Mutations in a minibinder against a bacterial YdhG-like domain-containing protein

The site on this bacterial YdhG-like domain-containing protein posed a mixed chemical problem. Aromatic and aliphatic side chains lay among lysines, histidines and polar loops, so a binder had to cover nonpolar surface while accommodating the charged and hydrogen-bonding groups around it. All structures and effects reported here were computed, not measured.

Target sequence: MTNSTMNPKVDEFLSKAKKWKEEYEKLRNIVLDCELTEEFKWMHPCYTFEKKNIVLIHGFKEYCALLFHKGALLQDAHGILIQQTENVQAARQIRFTNVQEIVEMETILKAYIYEAIEIEKAGLELGFL

Starting binder sequence: MELTKEQKKKLIAKAIKNMKEEYADEDSDLDEYEEEFEKEFTTIEEALDAMDFFGIDPEEVGL

A model of the two together, with the target as the first chain:
């Protein structure tokens, strides 16, 4: 299997992208710097640590998001995580409307990603019971 | 542990509905999404992540 950090299905996804293409590409570059495995899940670029979902790059009608699967457990030092709906328990989003916002936040995004990796290493989950 | 056929069918139907309402790219063929979701929503762990992402209460799909 590839030792590469680039997944061909993500390459194809980006080649077809229209509305958020630049944003997807910048987010991909940021996430690929962060010791994650690039996969393709839910028709979108998904990044895993030891087979657990860490972040998802996902476009919506009004914004492009970097979604943290266990975002509720992050400290959120910069106050930028958004809960999509009341029914979403663990996932949180950082939302962007242009690529420059992503460029300016690169260091913050990496810090959040490394925190999410540490959460997964520790085996932390939301307690639903 | 695995989803039942009925649970998977309900989850896929709700996920596709959410995609129609929220996603940026309507050009994607819904049959293609359905096919990929059939492959992906096989374990409880992956289904729970998907339900959380789509805002689906597990009870709605029989979990």
């Amino acid at each position: 299997m590839t030792n590469s950090t680039m997944n061909p299905k993500v390459d194809e996804f980006l080649s077809k992208a229209k509305k958020w293409k630049e944003e997807y590409e910048k987010l991909r570059n940021i996430v690929l710097d962060c010791e994650l495995t690039e996969e393709f899940k839910w028709m979108h670029p998904c990044y895993t640590f030891e087979k657990k979902n860490i972040v998802l790059i996902h476009g919506f009608k009004e914004y492009c998001a970097l979604l943290f699967h266990k975002g509720a457990l992050l400290q959120d030092a910069h106050g930028i995580l958004i809960q999509q709906t009341e029914n979403v328990q663990a996932a949180r989003q950082i939302r962007f409307t242009n690529v420059q916002e992503i460029v300016e936040m690169e260091t913050i995004l990496k810090a959040y990603i490394y925190e999410a990796i540490e959460i997964e290493k520790a085996g932390l989950e939301l307690g639903f019971l | 542990m695995e989803l039942t056929k009925e649970q998977k069918k309900k989850l896929i139907a709700k996920a596709i509905k959410n995609m129609k309402e929220e996603y940026a790219d309507e050009d994607s063929d819904l049959d293609e999404y359905e096919e990929e979701f059939e492959k992906e929503f096989t374990t409880i762990e992956e289904a729970l992540d998907a339900m959380d992402f789509f805002g689906i209460d597990p009870e709605e799909v029989g979990l």

The 63-residue binder began with its first helix near target Phe60 and Lys61, and its second along target Trp42 and Met43. Its third helix stretched from target Lys41 to the target's Val88–Ala91 loop. Each step was made on, and compared with, the best design so far, called the template. Residues belong to the binder unless marked as the target's.

Step 1. What Glu45 to Asp and Glu46 to His did to predicted binding was reduce it. In the template's third helix, Glu45 grazed target Lys52, while Glu46 formed a salt bridge with target Lys41 and a hydrogen bond with target Trp42. The variant could not be placed reliably, but a largely neutral histidine would probably forfeit that salt bridge. The template was retained.

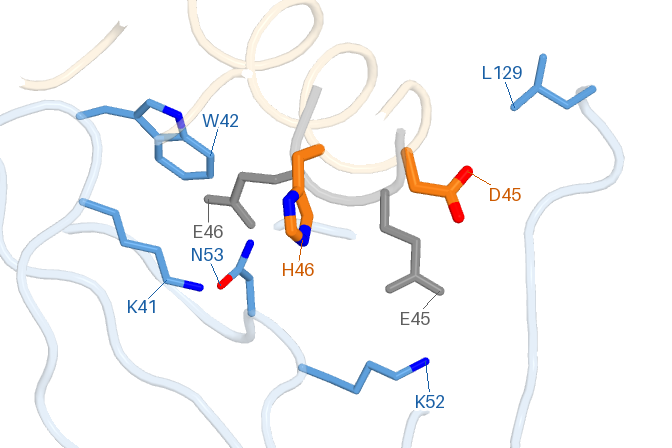
Glu46 to His and Glu45 to Asp near target Lys41, Trp42 and Lys52, with old side chains gray, new ones orange and target residues blue. Here and below, any dashes link polar atoms that lie close in one sampled model; the text counts only contacts that most of the models share.

Step 2. The effect of Tyr33 to Trp and Ala47 to Gly on modelled binding was roughly neutral. Either aromatic ring at position 33, in the second helix, rested against target Met43, suggesting that the larger indole added little. Position 47, in the third helix, had no lasting target contact in either form. Neither mutation was kept.

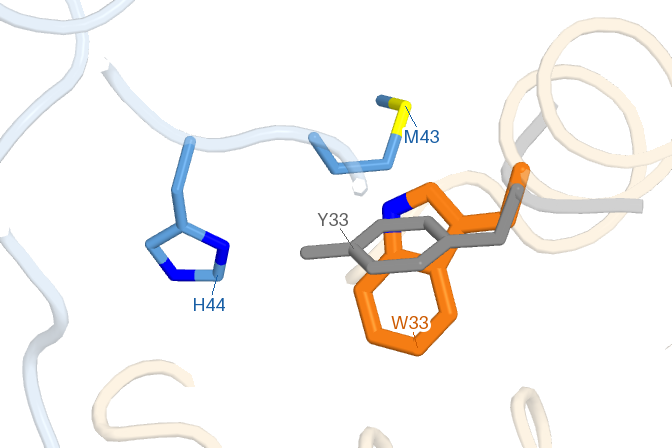
Tyr33 to Trp beside target Met43 and His44.

Step 3. According to the structural model, Glu22 to Tyr with Tyr33 to Trp left binding about the same. Glu22, in the first helix, had lain against target Phe60 and shared a backbone hydrogen bond with target Lys61, whereas tyrosine only brushed target Thr85. Trp33 again met target Met43. The contacts did not explain why the losses cost so little, and the template stood.

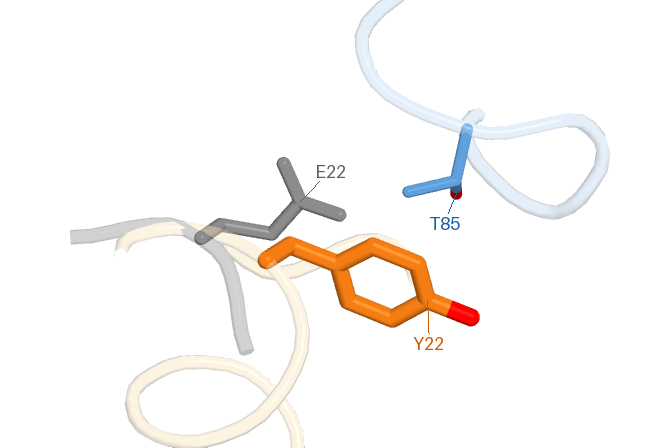
Glu22 to Tyr near target Thr85, with the old binder superimposed on the new pose.

Step 4. Once Thr43 to Phe and Phe53 to Val were in the sequence, predicted affinity was higher. Loop position 43 had no persistent target contact before or after. In the third helix, Phe53 had touched target Trp42, Leu56, His58, Phe60 and Leu67; valine kept the tryptophan and both leucines, while Asp49 lost contact with target His69. A compact, branched side chain may have fitted this nonpolar patch more easily, although the mutations were not separated. Both entered the template.

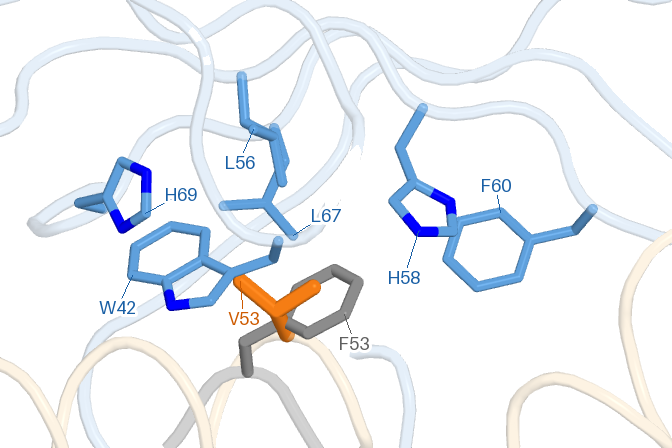
Phe53 to Val among target Trp42, Leu56, His58, Phe60 and Leu67.

Step 5. For the modelled complex, Ala47 to Gly with Val53 to Phe was an affinity-reducing change. Position 47 still lacked a target partner. Phenylalanine reached target His44 and His58 but left target Leu67. Despite new contacts from Glu22, Ala24 and Asp25, Tyr23 lost its packing against target His58, and Glu46 against target Trp42. The ring may have crowded its neighbours, or glycine may have loosened the helix. Both mutations were dropped.

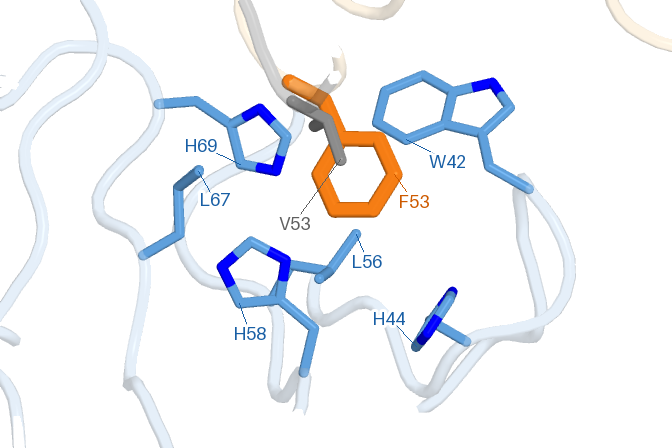
Val53 to Phe among target Trp42, His44, Leu56 and His58.

Step 6. Predicted affinity after Phe37 to Trp and Val53 to Ala stood far below that of the template, which was kept. Both original side chains lay against target Trp42, and the valine also met target Leu56 and Leu67. No dependable pose emerged. Alanine may have underfilled that patch, or tryptophan may have been too bulky at its second-helix position.

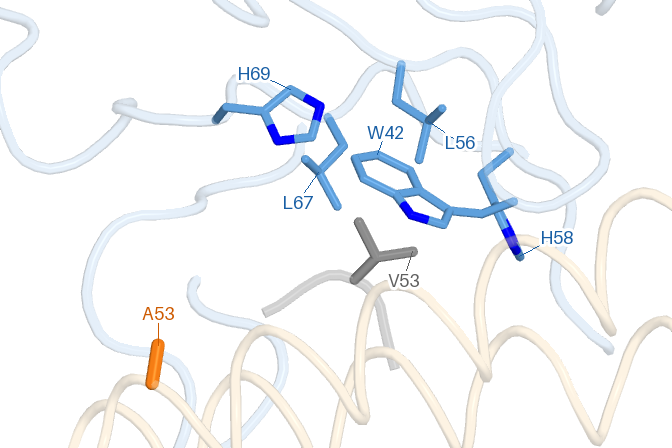
Val53 to Ala near target Trp42, Leu56 and Leu67, with the variant overlaid on the earlier pose.

Step 7. What Glu40 to Gln and Asp52 to Thr did to computed binding was reduce it sharply. Glu40, in the second helix, had hydrogen-bonded to the backbone of target Trp42, and Asp52, in the third, to that of target Gln89, Ala90 and Ala91. Carboxylates are good acceptors for backbone NH groups, so neutral replacements plausibly weakened these anchors. The variant's placement was uncertain, and it was discarded.

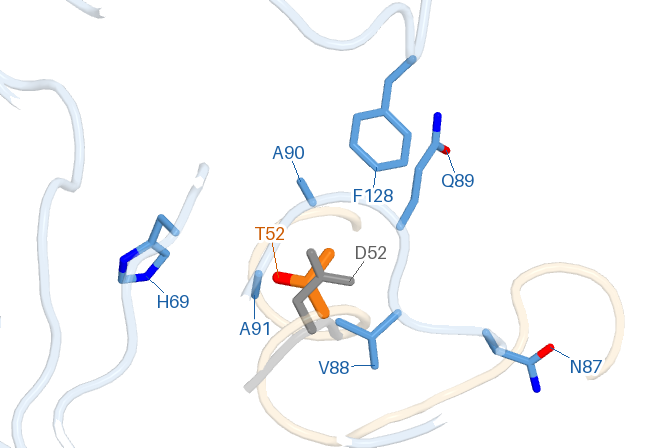
Asp52 to Thr beside target Val88, Gln89, Ala90 and Ala91.

Step 8. The effect of Glu21 to Val and Glu22 to Arg on predicted binding was a large reduction. Both first-helix glutamates had adjoined target Lys61, the former loosely and the latter through a backbone hydrogen bond. Removing two negative charges and adding a positive one near a lysine may have been unfavourable, though no reliable structure supported this. The template was unchanged.

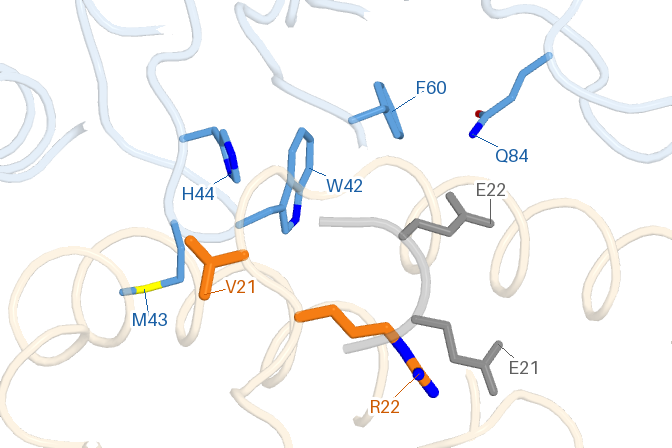
Glu22 to Arg and Glu21 to Val overlaid on the earlier pose, with target Trp42, Met43, His44 and Phe60.

Step 9. According to the model, Glu45 to Asp with Asp52 to Met greatly decreased binding. Asp45 lost the glancing contact with target Lys52. Met52 lay against target Val88, Ala90 and Ala91 but made none of aspartate's hydrogen bonds, suggesting that nonpolar contact was a poor substitute at this loop. Asp49 regained target His69, while Glu46 lost packing against target Trp42. Neither mutation was kept.

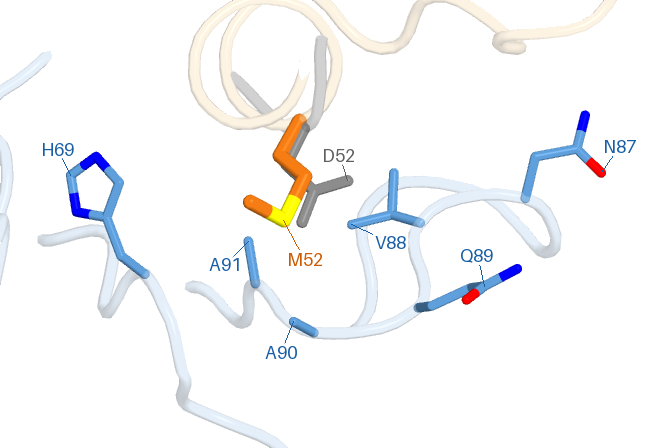
Asp52 to Met beside target Val88, Gln89, Ala90 and Ala91.

Step 10. Once Asp52 to Glu and Gly55 to Leu were in place, expected affinity was higher. The longer carboxylate preserved the hydrogen bonds to the target loop and added packing against target Gln89. In the loop after the third helix, leucine settled against target Gln84 and Thr85, which glycine had only skimmed. Met19, Glu22 and Ala24 also gained contacts. Added packing around an intact polar anchor probably helped, and both mutations were carried forward.

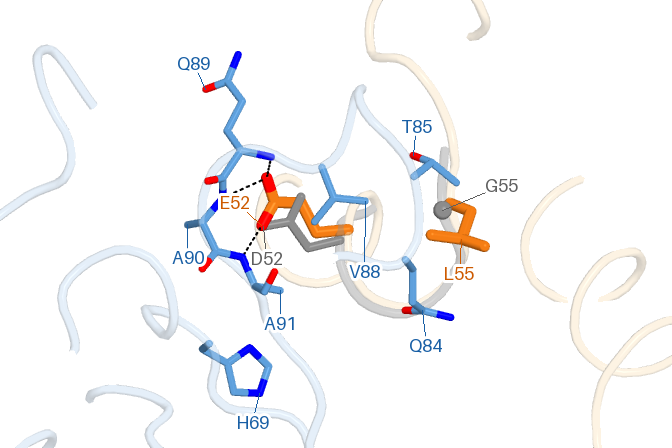
Asp52 to Glu and Gly55 to Leu with target Gln84, Thr85 and Val88 through Ala91.

Step 11. In the modelled complex, Lys20 to Arg, Glu40 to Arg, Glu46 to Thr and Glu52 to Gln made a strongly affinity-reducing set. Lys20 had scarcely reached target Lys61, but Glu40 and Glu46 had engaged target Lys41, and Glu52 the backbone of the target loop. The binder's position became uncertain, possibly because three interface carboxylates were removed at a lysine-rich site. The template was retained.

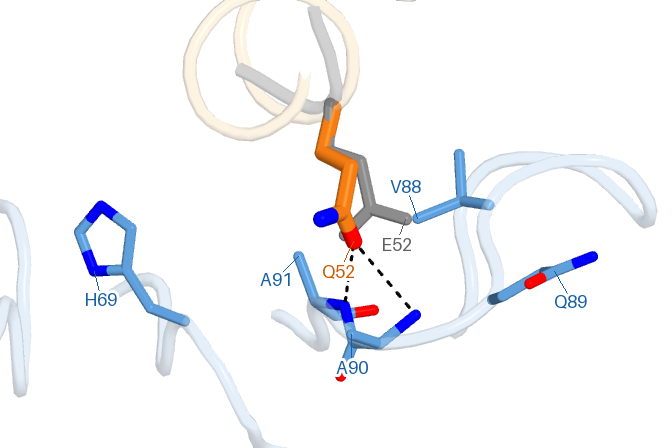
Glu52 to Gln near target His69 and Val88 through Ala91.

Step 12. Computed affinity after Met19 to Tyr, Ala24 to Asn, Glu52 to Tyr and Val53 to Thr stood far below the template's. Met19 had touched target Met43, and Ala24 had shared a backbone hydrogen bond with target Gly59. Tyr52 removed the loop-binding carboxylate, while Thr53 introduced a hydroxyl where valine had met target Trp42 and Leu56. Without a trustworthy pose, the cause remained open. All four were dropped.

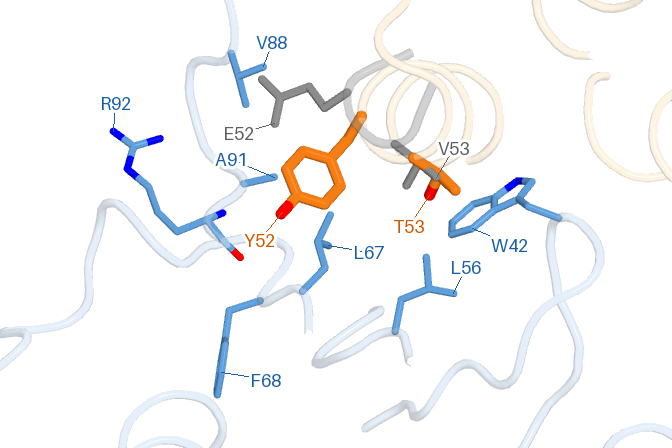
Glu52 to Tyr and Val53 to Thr overlaid on the earlier pose, near target Trp42, Leu56, Val88 and Ala91.

Step 13. What Asp29 to Glu and Val53 to Phe did to predicted binding was weaken it greatly. Position 29, in the second helix, had no stable target contact in either form. Phenylalanine again extended to target His44 and His58, and Tyr23 lost both its packing and its hydrogen bond with the latter. The parallel with step 5 suggested competition between the two rings. The template stood.

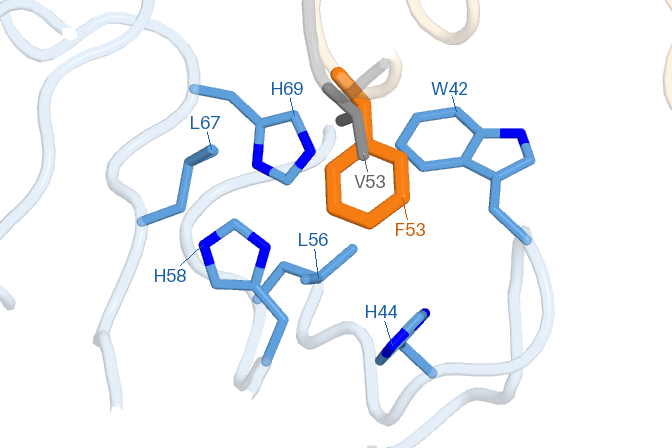
Val53 to Phe with target Trp42, His44, Leu56 and His58.

Step 14. The effect of Lys14 to Leu and Leu55 to Gly on modelled binding was a steep reduction, with no well-defined complex. Lys14, in the first helix, had made no lasting target contact. Glycine removed the side chain covering target Gln84 and Thr85, a plausible cost, although an effect of Leu14 on the binder's fold could not be excluded. Neither was adopted.

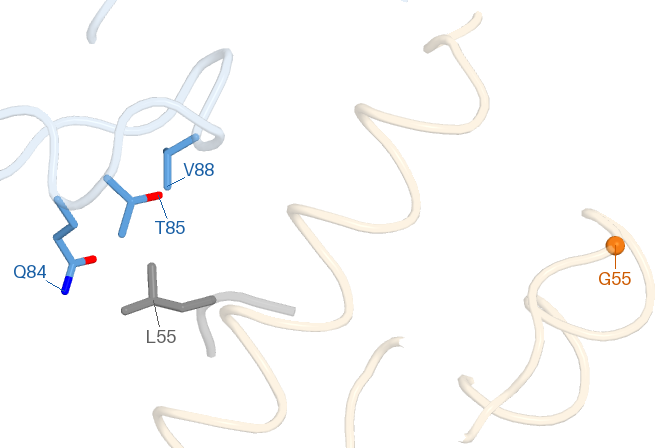
Leu55 to Gly overlaid on the earlier pose, beside target Gln84, Thr85 and Val88.

Step 15. According to the model, Glu21 to Asp, Phe37 to Leu, Phe41 to Leu and Glu46 to Phe severely decreased binding. Asp21 kept its backbone hydrogen bond to target Lys61. Both leucines, however, hardly reached target Trp42, against which the phenylalanines had rested, and Phe46 gave up the salt bridge to target Lys41. Thinner packing and lost charge pairing probably contributed, and Tyr23, Glu52 and Leu55 also shed contacts. The variant was discarded.

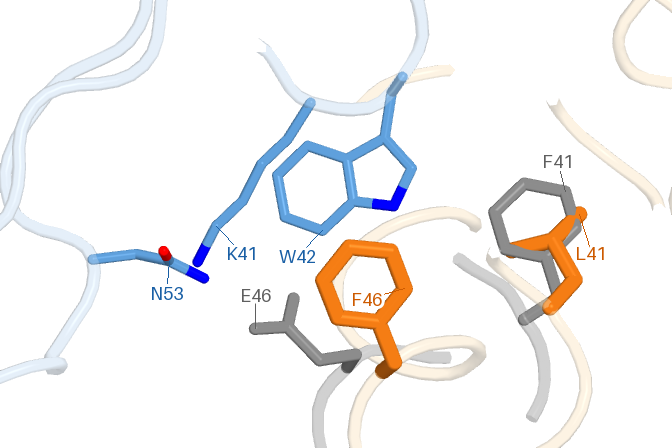
Glu46 to Phe and Phe41 to Leu around target Lys41, Trp42 and Asn53.

Step 16. Predicted affinity after Ala24 to Glu, Asp25 to Glu, Glu40 to Ile and Phe41 to Glu stood far below that of the template, which was kept. Loop residues Ala24 and Asp25 had hydrogen-bonded to the target backbone, the first at Gly59 and the second at Lys18 and Lys19. Ile40 lacked glutamate's acceptor for the backbone of target Trp42, and Glu41 replaced a ring against that tryptophan with a charge. Any of these could have mattered, as the pose was unresolved.

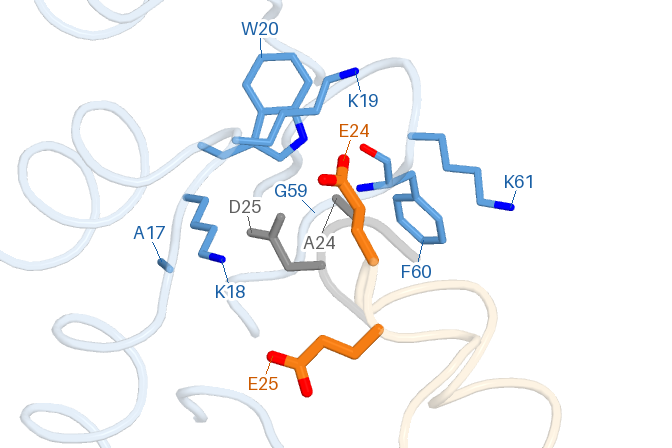
Ala24 to Glu and Asp25 to Glu overlaid on the earlier pose, near target Lys18, Lys19, Gly59 and Phe60.

Step 17. Once Glu22 to Ile, Tyr23 to Gln, Ile44 to Val and Phe54 to Met were in the sequence, predicted affinity was much higher. Ile22 lay against target His58 and Phe60, as Tyr23 had, while Gln23 took over backbone hydrogen bonding to target Lys61. In the third helix, Val44 remained without a target partner and Met54 preserved contact with target Trp42. Tyr33 gained packing and a hydrogen bond to that tryptophan's backbone, although Met19 left target Met43. Repacking around the nonpolar isoleucine may have helped, but no mutation was isolated. All four entered the template.

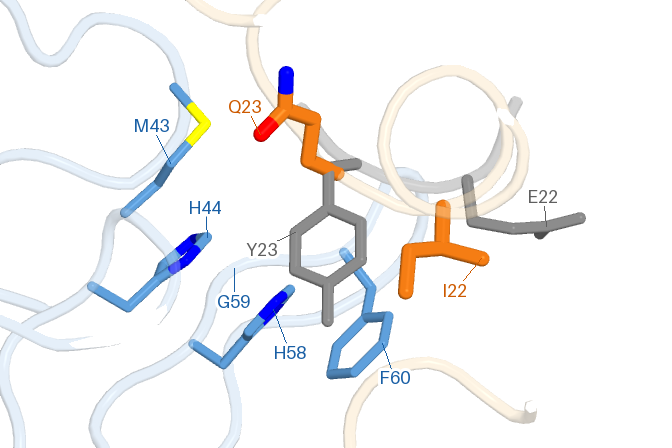
Tyr23 to Gln and Glu22 to Ile near target His44, His58, Gly59 and Phe60.

Step 18. For the modelled complex, Asp29 to Glu, Glu40 to Ala, Ala50 to Met and Glu52 to Asp formed a strongly affinity-reducing combination. Asp29 had by now paired with target Lys16, and Glu40 and Ala50 both adjoined target Trp42. No credible pose was obtained. Ala40 could not supply glutamate's hydrogen bond, and Met50 may have crowded the tryptophan. Aspartate at 52 had bonded to the target loop earlier, making it a less obvious cause. The template was retained.

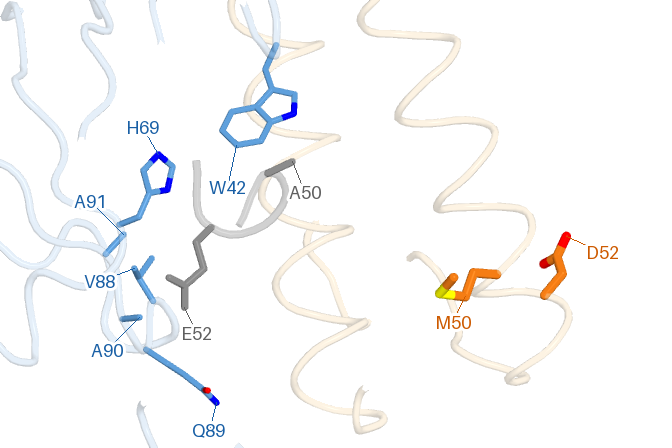
Glu52 to Asp and Ala50 to Met overlaid on the earlier pose, with target Trp42, His69 and Val88 through Ala91.

The best design was that of step 17, which also carried the mutations of steps 4 and 10. Its interface was modelled with confidence, and its predicted binding was far better than the starting binder's.

Final sequence: MELTKEQKKKLIAKAIKNMKEIQADEDSDLDEYEEEFEKEFTFVEEALDAMEVMLIDPEEVGL

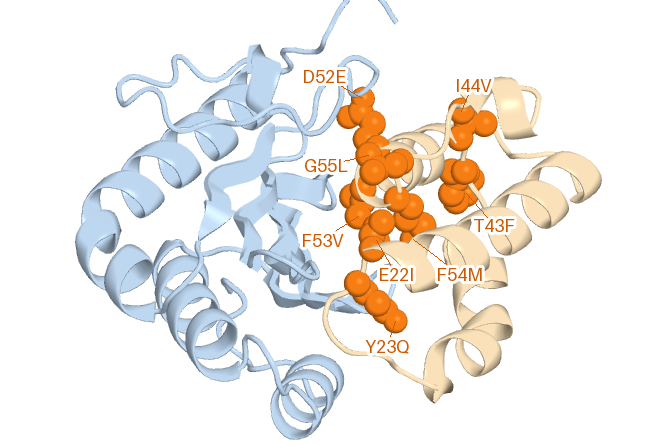
The whole final complex, with the target pale blue, the binder pale orange and side chains that differ from the start as orange spheres.

Because mutations always came in groups, preferences at single positions remained inferences. The predictions favoured a nonpolar enclosure for target Trp42, built from Tyr33, Phe37, Ala50, Val53 and Met54. At position 53, designs with valine outperformed those with bulkier phenylalanine, smaller alanine or polar threonine. At the margins, they favoured aliphatic side chains, with Ile22 against target His58 and Phe60, and Leu55 against target Gln84 and Thr85.

Around this core, the predictions favoured carboxylates: Glu40 at the backbone of target Trp42, Glu46 beside target Lys41, and Glu52 at the backbone of target Gln89 through Ala91. Gln23, Ala24 and Asp25 supplied further hydrogen bonds. The changes to avoid, on this evidence, were removing those acidic anchors, adding positive charge near the target's lysines, and either crowding or thinning the packing around its central tryptophan.